The target is acylphosphatase from Arthrobacter: MNSPQSPSGSARDQIRVTARVSGLVQGVGFRYRVMRQALKLGLTGTVINQADGSVAITAEGLPSALDGLMEWVRSPSAPGAVENVEERHSPATGEFNGFDAG

The starting binder is an antibody Fv, numbered sequentially along each chain: VH: EVQLVESGGGLVQPGGSLRLSCAASGFTFNNHIMNWVRQAPGKGLEWVGEILNFGSDATTHYAESVKGRFTISRDDSKNSLYLQMNSLKTEDTAVYYCARLGVAAPFSPSYYDGMDPWGQGTTVTVSS VL: DIVMTQTPLSLSVTPGQPASISCKSSQSLLGSGYLHNLNWVLQKPGQSPQRLIYEVSYRASGVPDRFSGSGSGTDFTLKISRVEAEDVGVYYCMQDLDLTTFGQGTKLEIK

All structures and binding outcomes here are computer predictions, not measurements.

Round 1 makes heavy F107G in CDR-H3, where the phenylalanine rests against target Q14. The variant shows about the same predicted binding. The glycine only grazes target P7, the binder shifts, and light L35 leaves target L41. Heavy Y111 settles against target L41, S64 and A65, which may offset the missing ring.

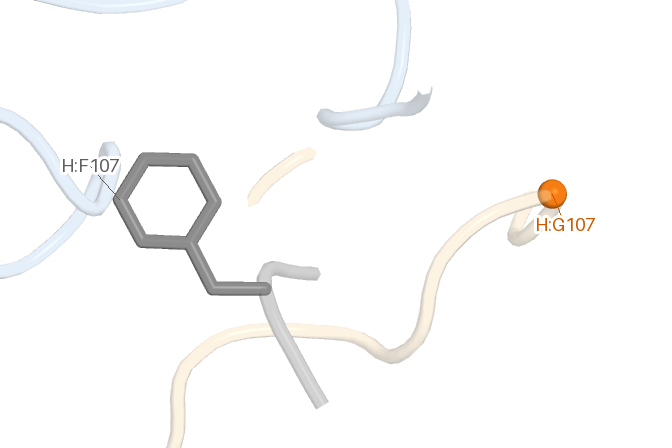
Heavy F107G, with the old binder laid onto the new pose and no target residue near enough to draw; close-ups show old side chains gray, new ones orange and target residues blue. Throughout, dashed lines are the polar contacts of just the one model drawn; the description keeps to bonds found in a majority of the models.

Round 2 tests heavy I33L in CDR-H1, where isoleucine contacts target R36 and L39. Applied to the parent sequence, the best design so far, it is predicted to disfavor binding. Leucine keeps target R36 but loses L39, suggesting that isoleucine's branching fits this helix better.

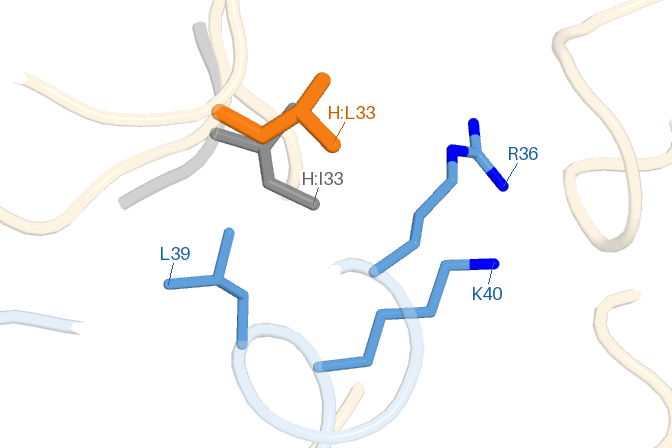
Heavy I33L beside target R36, L39 and K40.

Round 3 introduces light D96K in CDR-L3. The aspartate forms a salt bridge with target K40 and backbone hydrogen bonds with target R36 and K40. The change greatly impairs modelled binding. No reliable pose emerges, plausibly because a positive charge now faces two basic residues.

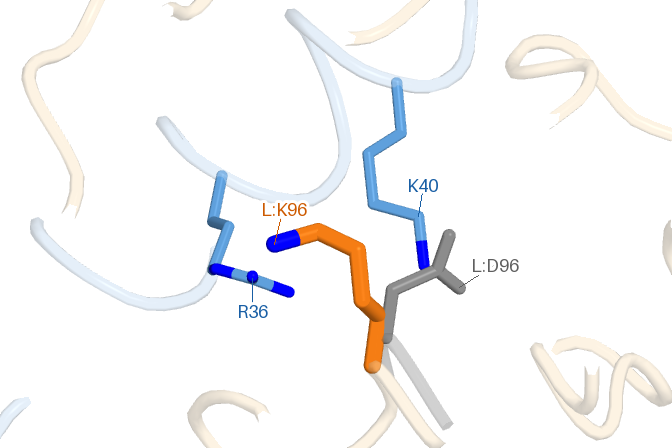
Light D96K laid onto the parent pose, with target R36 and K40.

Round 4 combines light G33Y + light D96G, replacing a CDR-L1 glycine that brushes target E71 and the aspartate paired with target K40. The pair probably impairs binding, according to the prediction. In a shifted pose, light Y33 hydrogen-bonds to the backbone of target S64 and lies against D67 and G68. Light G96 retains the backbone bonds but not the salt bridge, a loss that may outweigh the tyrosine's gains, although neither change is isolated.

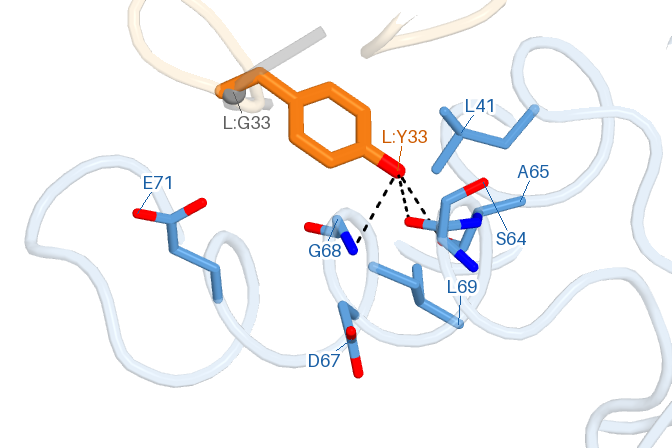
Light G33Y among target residues including S64, D67, G68 and E71.

Round 5 makes light L35M in CDR-L1, where leucine lies against target K40 and L41. The modelled complex is likely about as tight as with the parent sequence. The pose shifts and methionine only skims target L41, so close packing here appears dispensable.

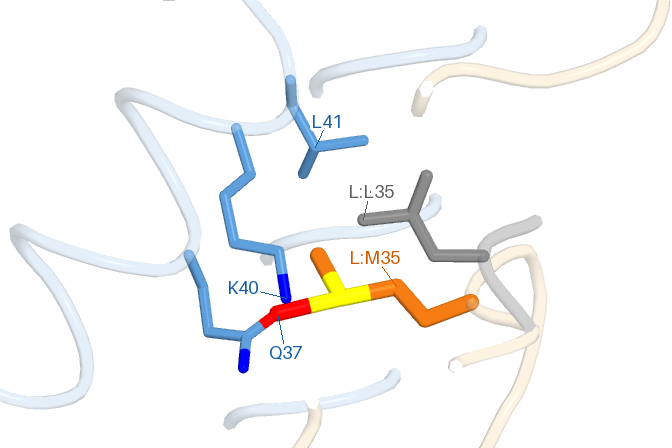
Light L35M near target Q37, K40 and L41.

Round 6 tries heavy G102E at a CDR-H3 glycine in marginal contact with target K40. The variant shows reduced predicted binding. Despite the nearby lysine, the glutamate finds no stable partner. The binder moves, and heavy P106 replaces light L35 against target L41, perhaps because the loop depends on glycine's small size or flexibility.

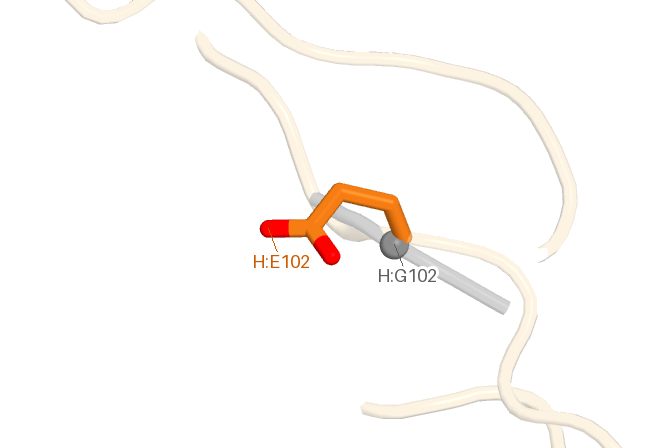
Heavy G102E, with no target residue close enough to draw.

Round 7, heavy E50F + heavy G102Q, alters that glycine along with a CDR-H2 glutamate that hydrogen-bonds to target Y32 and forms a salt bridge with target R36. The pair is computed to strongly disfavor binding. The binder cannot be placed with confidence. Loss of the charge pair is a plausible cause, but replacing the glycine may contribute.

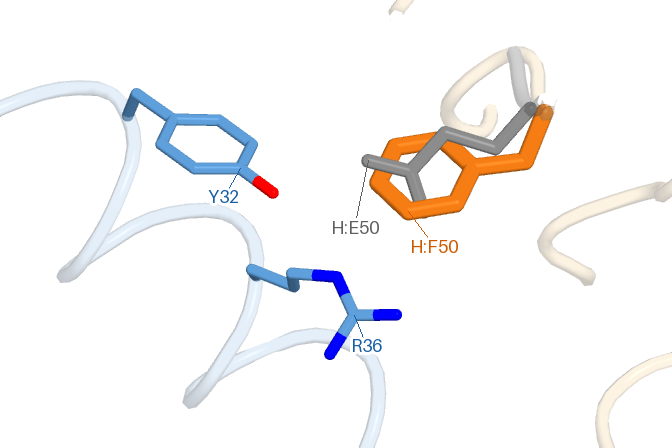
Heavy E50F laid onto the parent pose, with target Y32 and R36.

Round 8 makes light G33P + light D96R, again replacing the glycine near target E71 and the acidic partner of target K40. Together they severely impair predicted binding. No dependable pose results. Arginine may be repelled as lysine seemed to be, while proline may also distort CDR-L1.

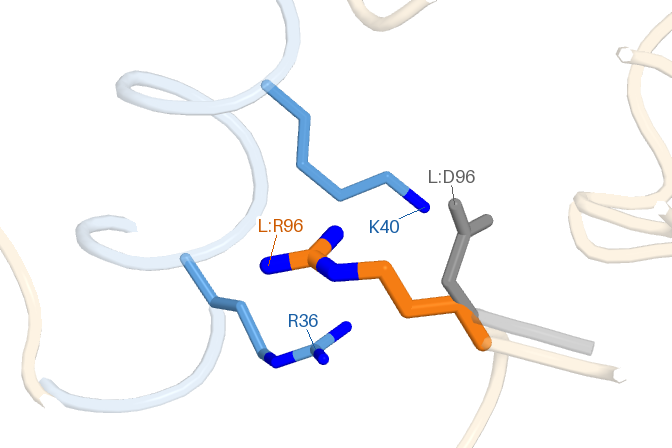
Light D96R laid onto the parent pose, with target R36 and K40.

Round 9 tests heavy N31D + light D98G. The CDR-H1 asparagine lightly touches target L39 and N97, and the CDR-L3 aspartate grazes target Y32 and R36. The pair is expected to weaken binding greatly. The pose becomes uncertain, and such faint original contacts do not explain so large a loss.

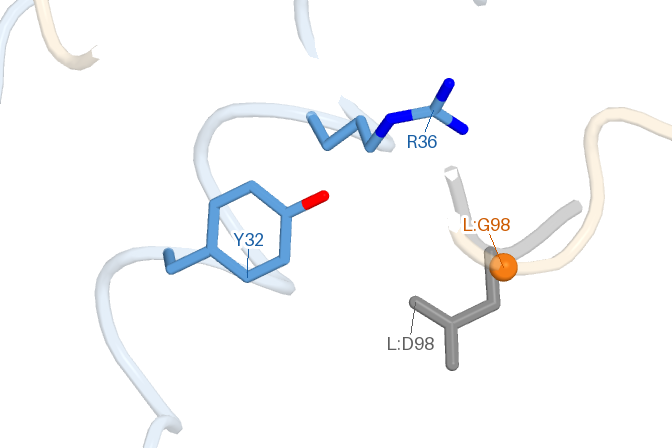
Light D98G laid onto the parent pose, with target Y32 and R36.

Round 10 applies light D96W to the aspartate that engages target R36 and K40. The modelled complex is likely far looser than with the parent sequence. It has no well-defined pose. Tryptophan is uncharged, so repulsion cannot explain every loss at this position; removing the salt bridge and adding bulk probably both matter.

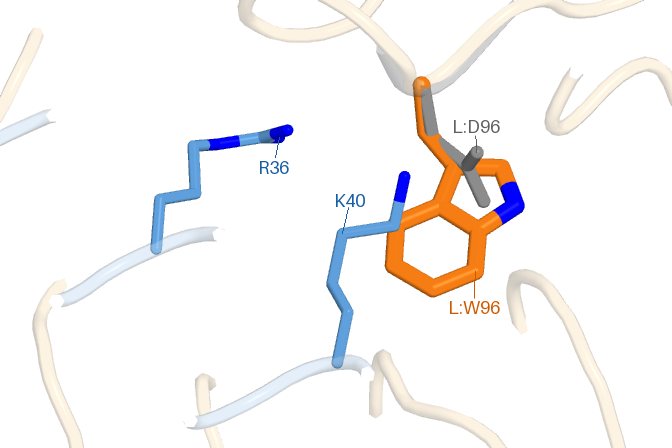
Light D96W laid onto the parent pose, with target R36 and K40.

Round 11 makes light L99S in CDR-L3, where leucine has a backbone hydrogen bond with target R36. The variant shows improved predicted binding and becomes the parent sequence. Serine keeps that bond and adds backbone and side-chain hydrogen bonds with target Y32, while light S32 gains contact with target W72. A small hydroxyl side chain seems to suit this polar spot better than a hydrophobic one.

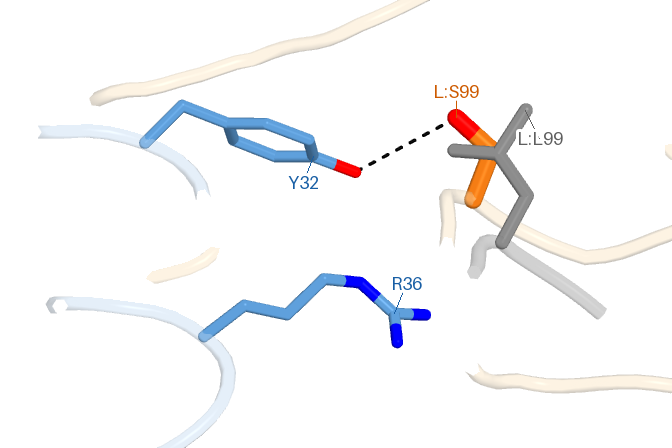
Light L99S beside target Y32 and R36.

Round 12 tries heavy L52I + light G33V. The CDR-H2 leucine nestles against target Y32, M35, R36 and L39, and the glycine now brushes target L41 and G68. Applied to the parent sequence, the pair disfavors modelled binding. Isoleucine retains only target M35 and L39, and valine meets target E71. The shifted binder gains contacts with target Q37, G68 and G98, but heavy N53 loses target M35 and D100, and heavy L101 loses target K40. Poorer packing by isoleucine may be responsible, though valine cannot be excluded.

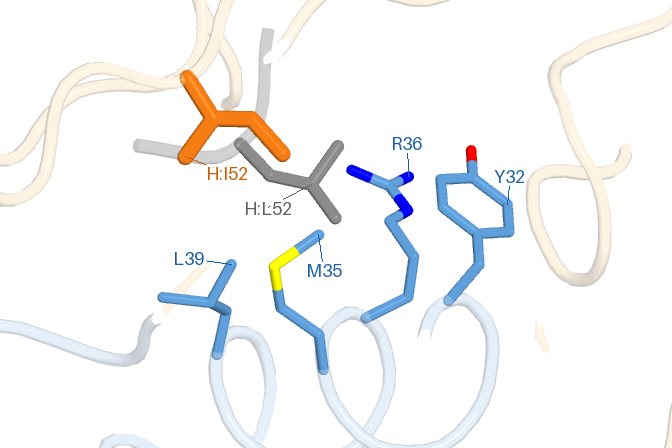
Heavy L52I with target Y32, M35, R36 and L39.

Round 13 introduces heavy E50Y at the glutamate that bonds to target Y32 and R36. It sharply impairs predicted binding. No trustworthy pose remains. Because this change is made alone, it points to the glutamate itself, whose charge pairing with target R36 a bulky neutral ring presumably cannot replace.

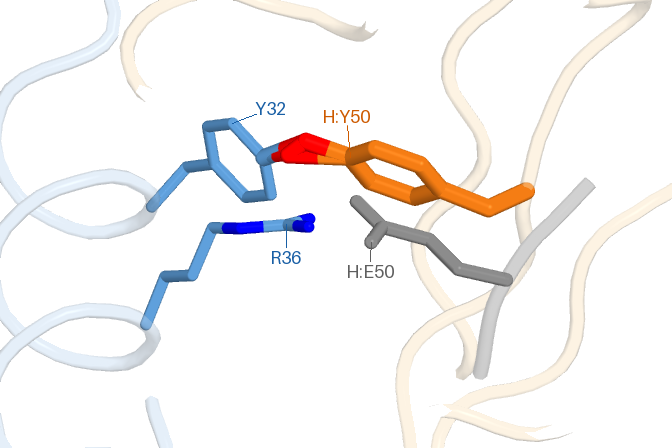
Heavy E50Y with target Y32 and R36.

Round 14 combines heavy L52I + heavy N53Y. The leucine lies along the target helix from Y32 to L39, while the asparagine contacts target M35 and hydrogen-bonds to target D100. The prediction is that the pair impairs binding severely. Isoleucine keeps only target Y32 and M35, and tyrosine makes no lasting contact. As the pose shifts, heavy E50 gains packing against target Y32, but heavy L101 and A104 release target K40, and light L97 loses its backbone bond with target R36. Both variants bearing heavy L52I also lose the bond to target D100, so either packing or that bond could be decisive.

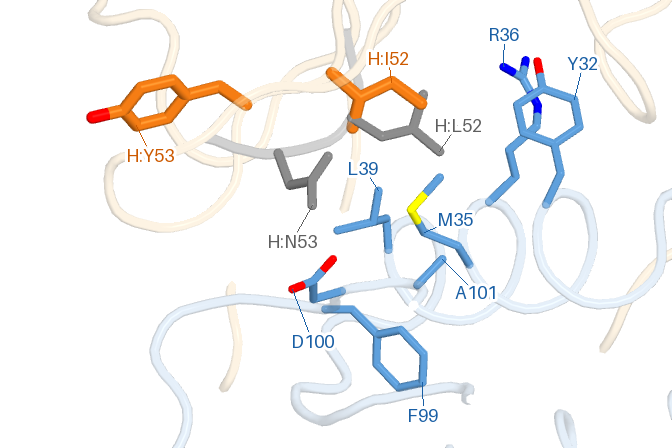
Heavy L52I + heavy N53Y with target residues including Y32, M35, L39 and D100.

Round 15 makes heavy L101T + light L35M. The CDR-H3 leucine rests on target K40, and the light-chain leucine now only skims target Q37, K40 and L41. The computed complex is likely no tighter or looser than with the parent sequence, which is retained. Threonine still contacts target K40, methionine meets target L41, and heavy P106 reaches target L41 and A65. Both positions appear tolerant, and added contacts need not bring a predicted gain.

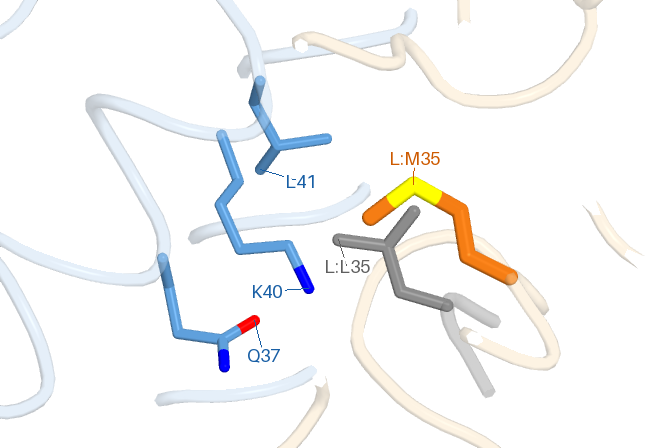
Light L35M beside target Q37, K40 and L41.

Round 16 tests heavy N31R + heavy P106R. The asparagine grazes target L39, N97 and G98, and the CDR-H3 proline grazes target L62 and S64. The variant shows improved predicted binding, and both changes are kept. Heavy R31 lies against target T44 and hydrogen-bonds to the backbone of target N97, whereas heavy R106 has no steady partner. Heavy N30, V103 and F107 gain packing against target N97, G42 and L41, respectively. The longer reach of heavy R31 may help, but so may a rearranged CDR-H3, and neither change can be credited alone.

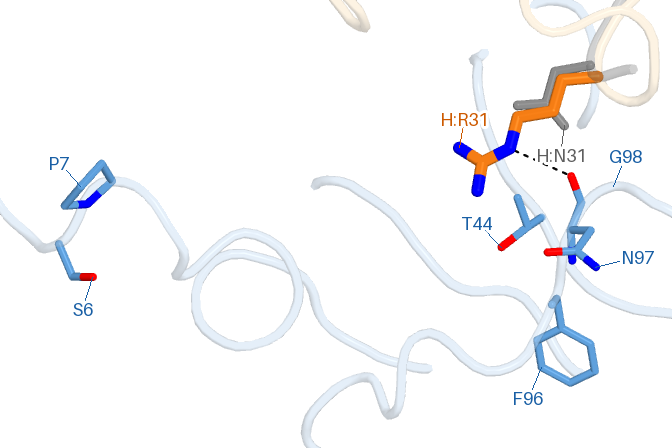
Heavy N31R with target residues including T44, F96, N97 and G98.

The best design overall carries heavy N31R + heavy P106R + light L99S: VH: EVQLVESGGGLVQPGGSLRLSCAASGFTFNRHIMNWVRQAPGKGLEWVGEILNFGSDATTHYAESVKGRFTISRDDSKNSLYLQMNSLKTEDTAVYYCARLGVAARFSPSYYDGMDPWGQGTTVTVSS VL: DIVMTQTPLSLSVTPGQPASISCKSSQSLLGSGYLHNLNWVLQKPGQSPQRLIYEVSYRASGVPDRFSGSGSGTDFTLKISRVEAEDVGVYYCMQDLDSTTFGQGTKLEIK

It is predicted to bind far better than the starting design, with moderate confidence in the modelled interface.

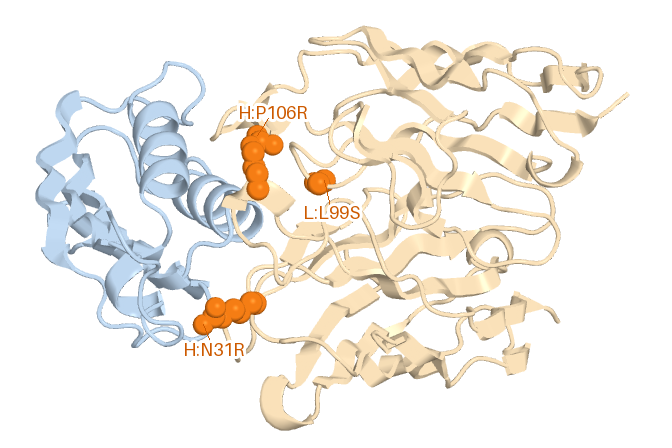
The final complex, with the target pale blue, the binder pale orange and side chains that differ from the start as orange spheres.

The predictions favor a binder that grips the target helix spanning Y32 to L41 and meets its positive charges with acids: heavy E50 for target R36, and light D96 for target K40. Around these, they favor aliphatic packing from heavy I33 and L52, a polar heavy N53 facing target D100, and glycine at heavy 102, near the backbone bond between heavy A104 and target K40. Small, polar serine is preferred to leucine at light 99, although its bonds to target Y32 do not persist in the final model. Arginines at heavy 31 and 106 are favored as a pair, while heavy 101, heavy 107 and light 35 tolerate the substitutions tried. The predictions argue against basic or bulky residues at light 96, aromatics at heavy 50, reshaping heavy 52 and 53 together, and pairing heavy N31D with light D98G.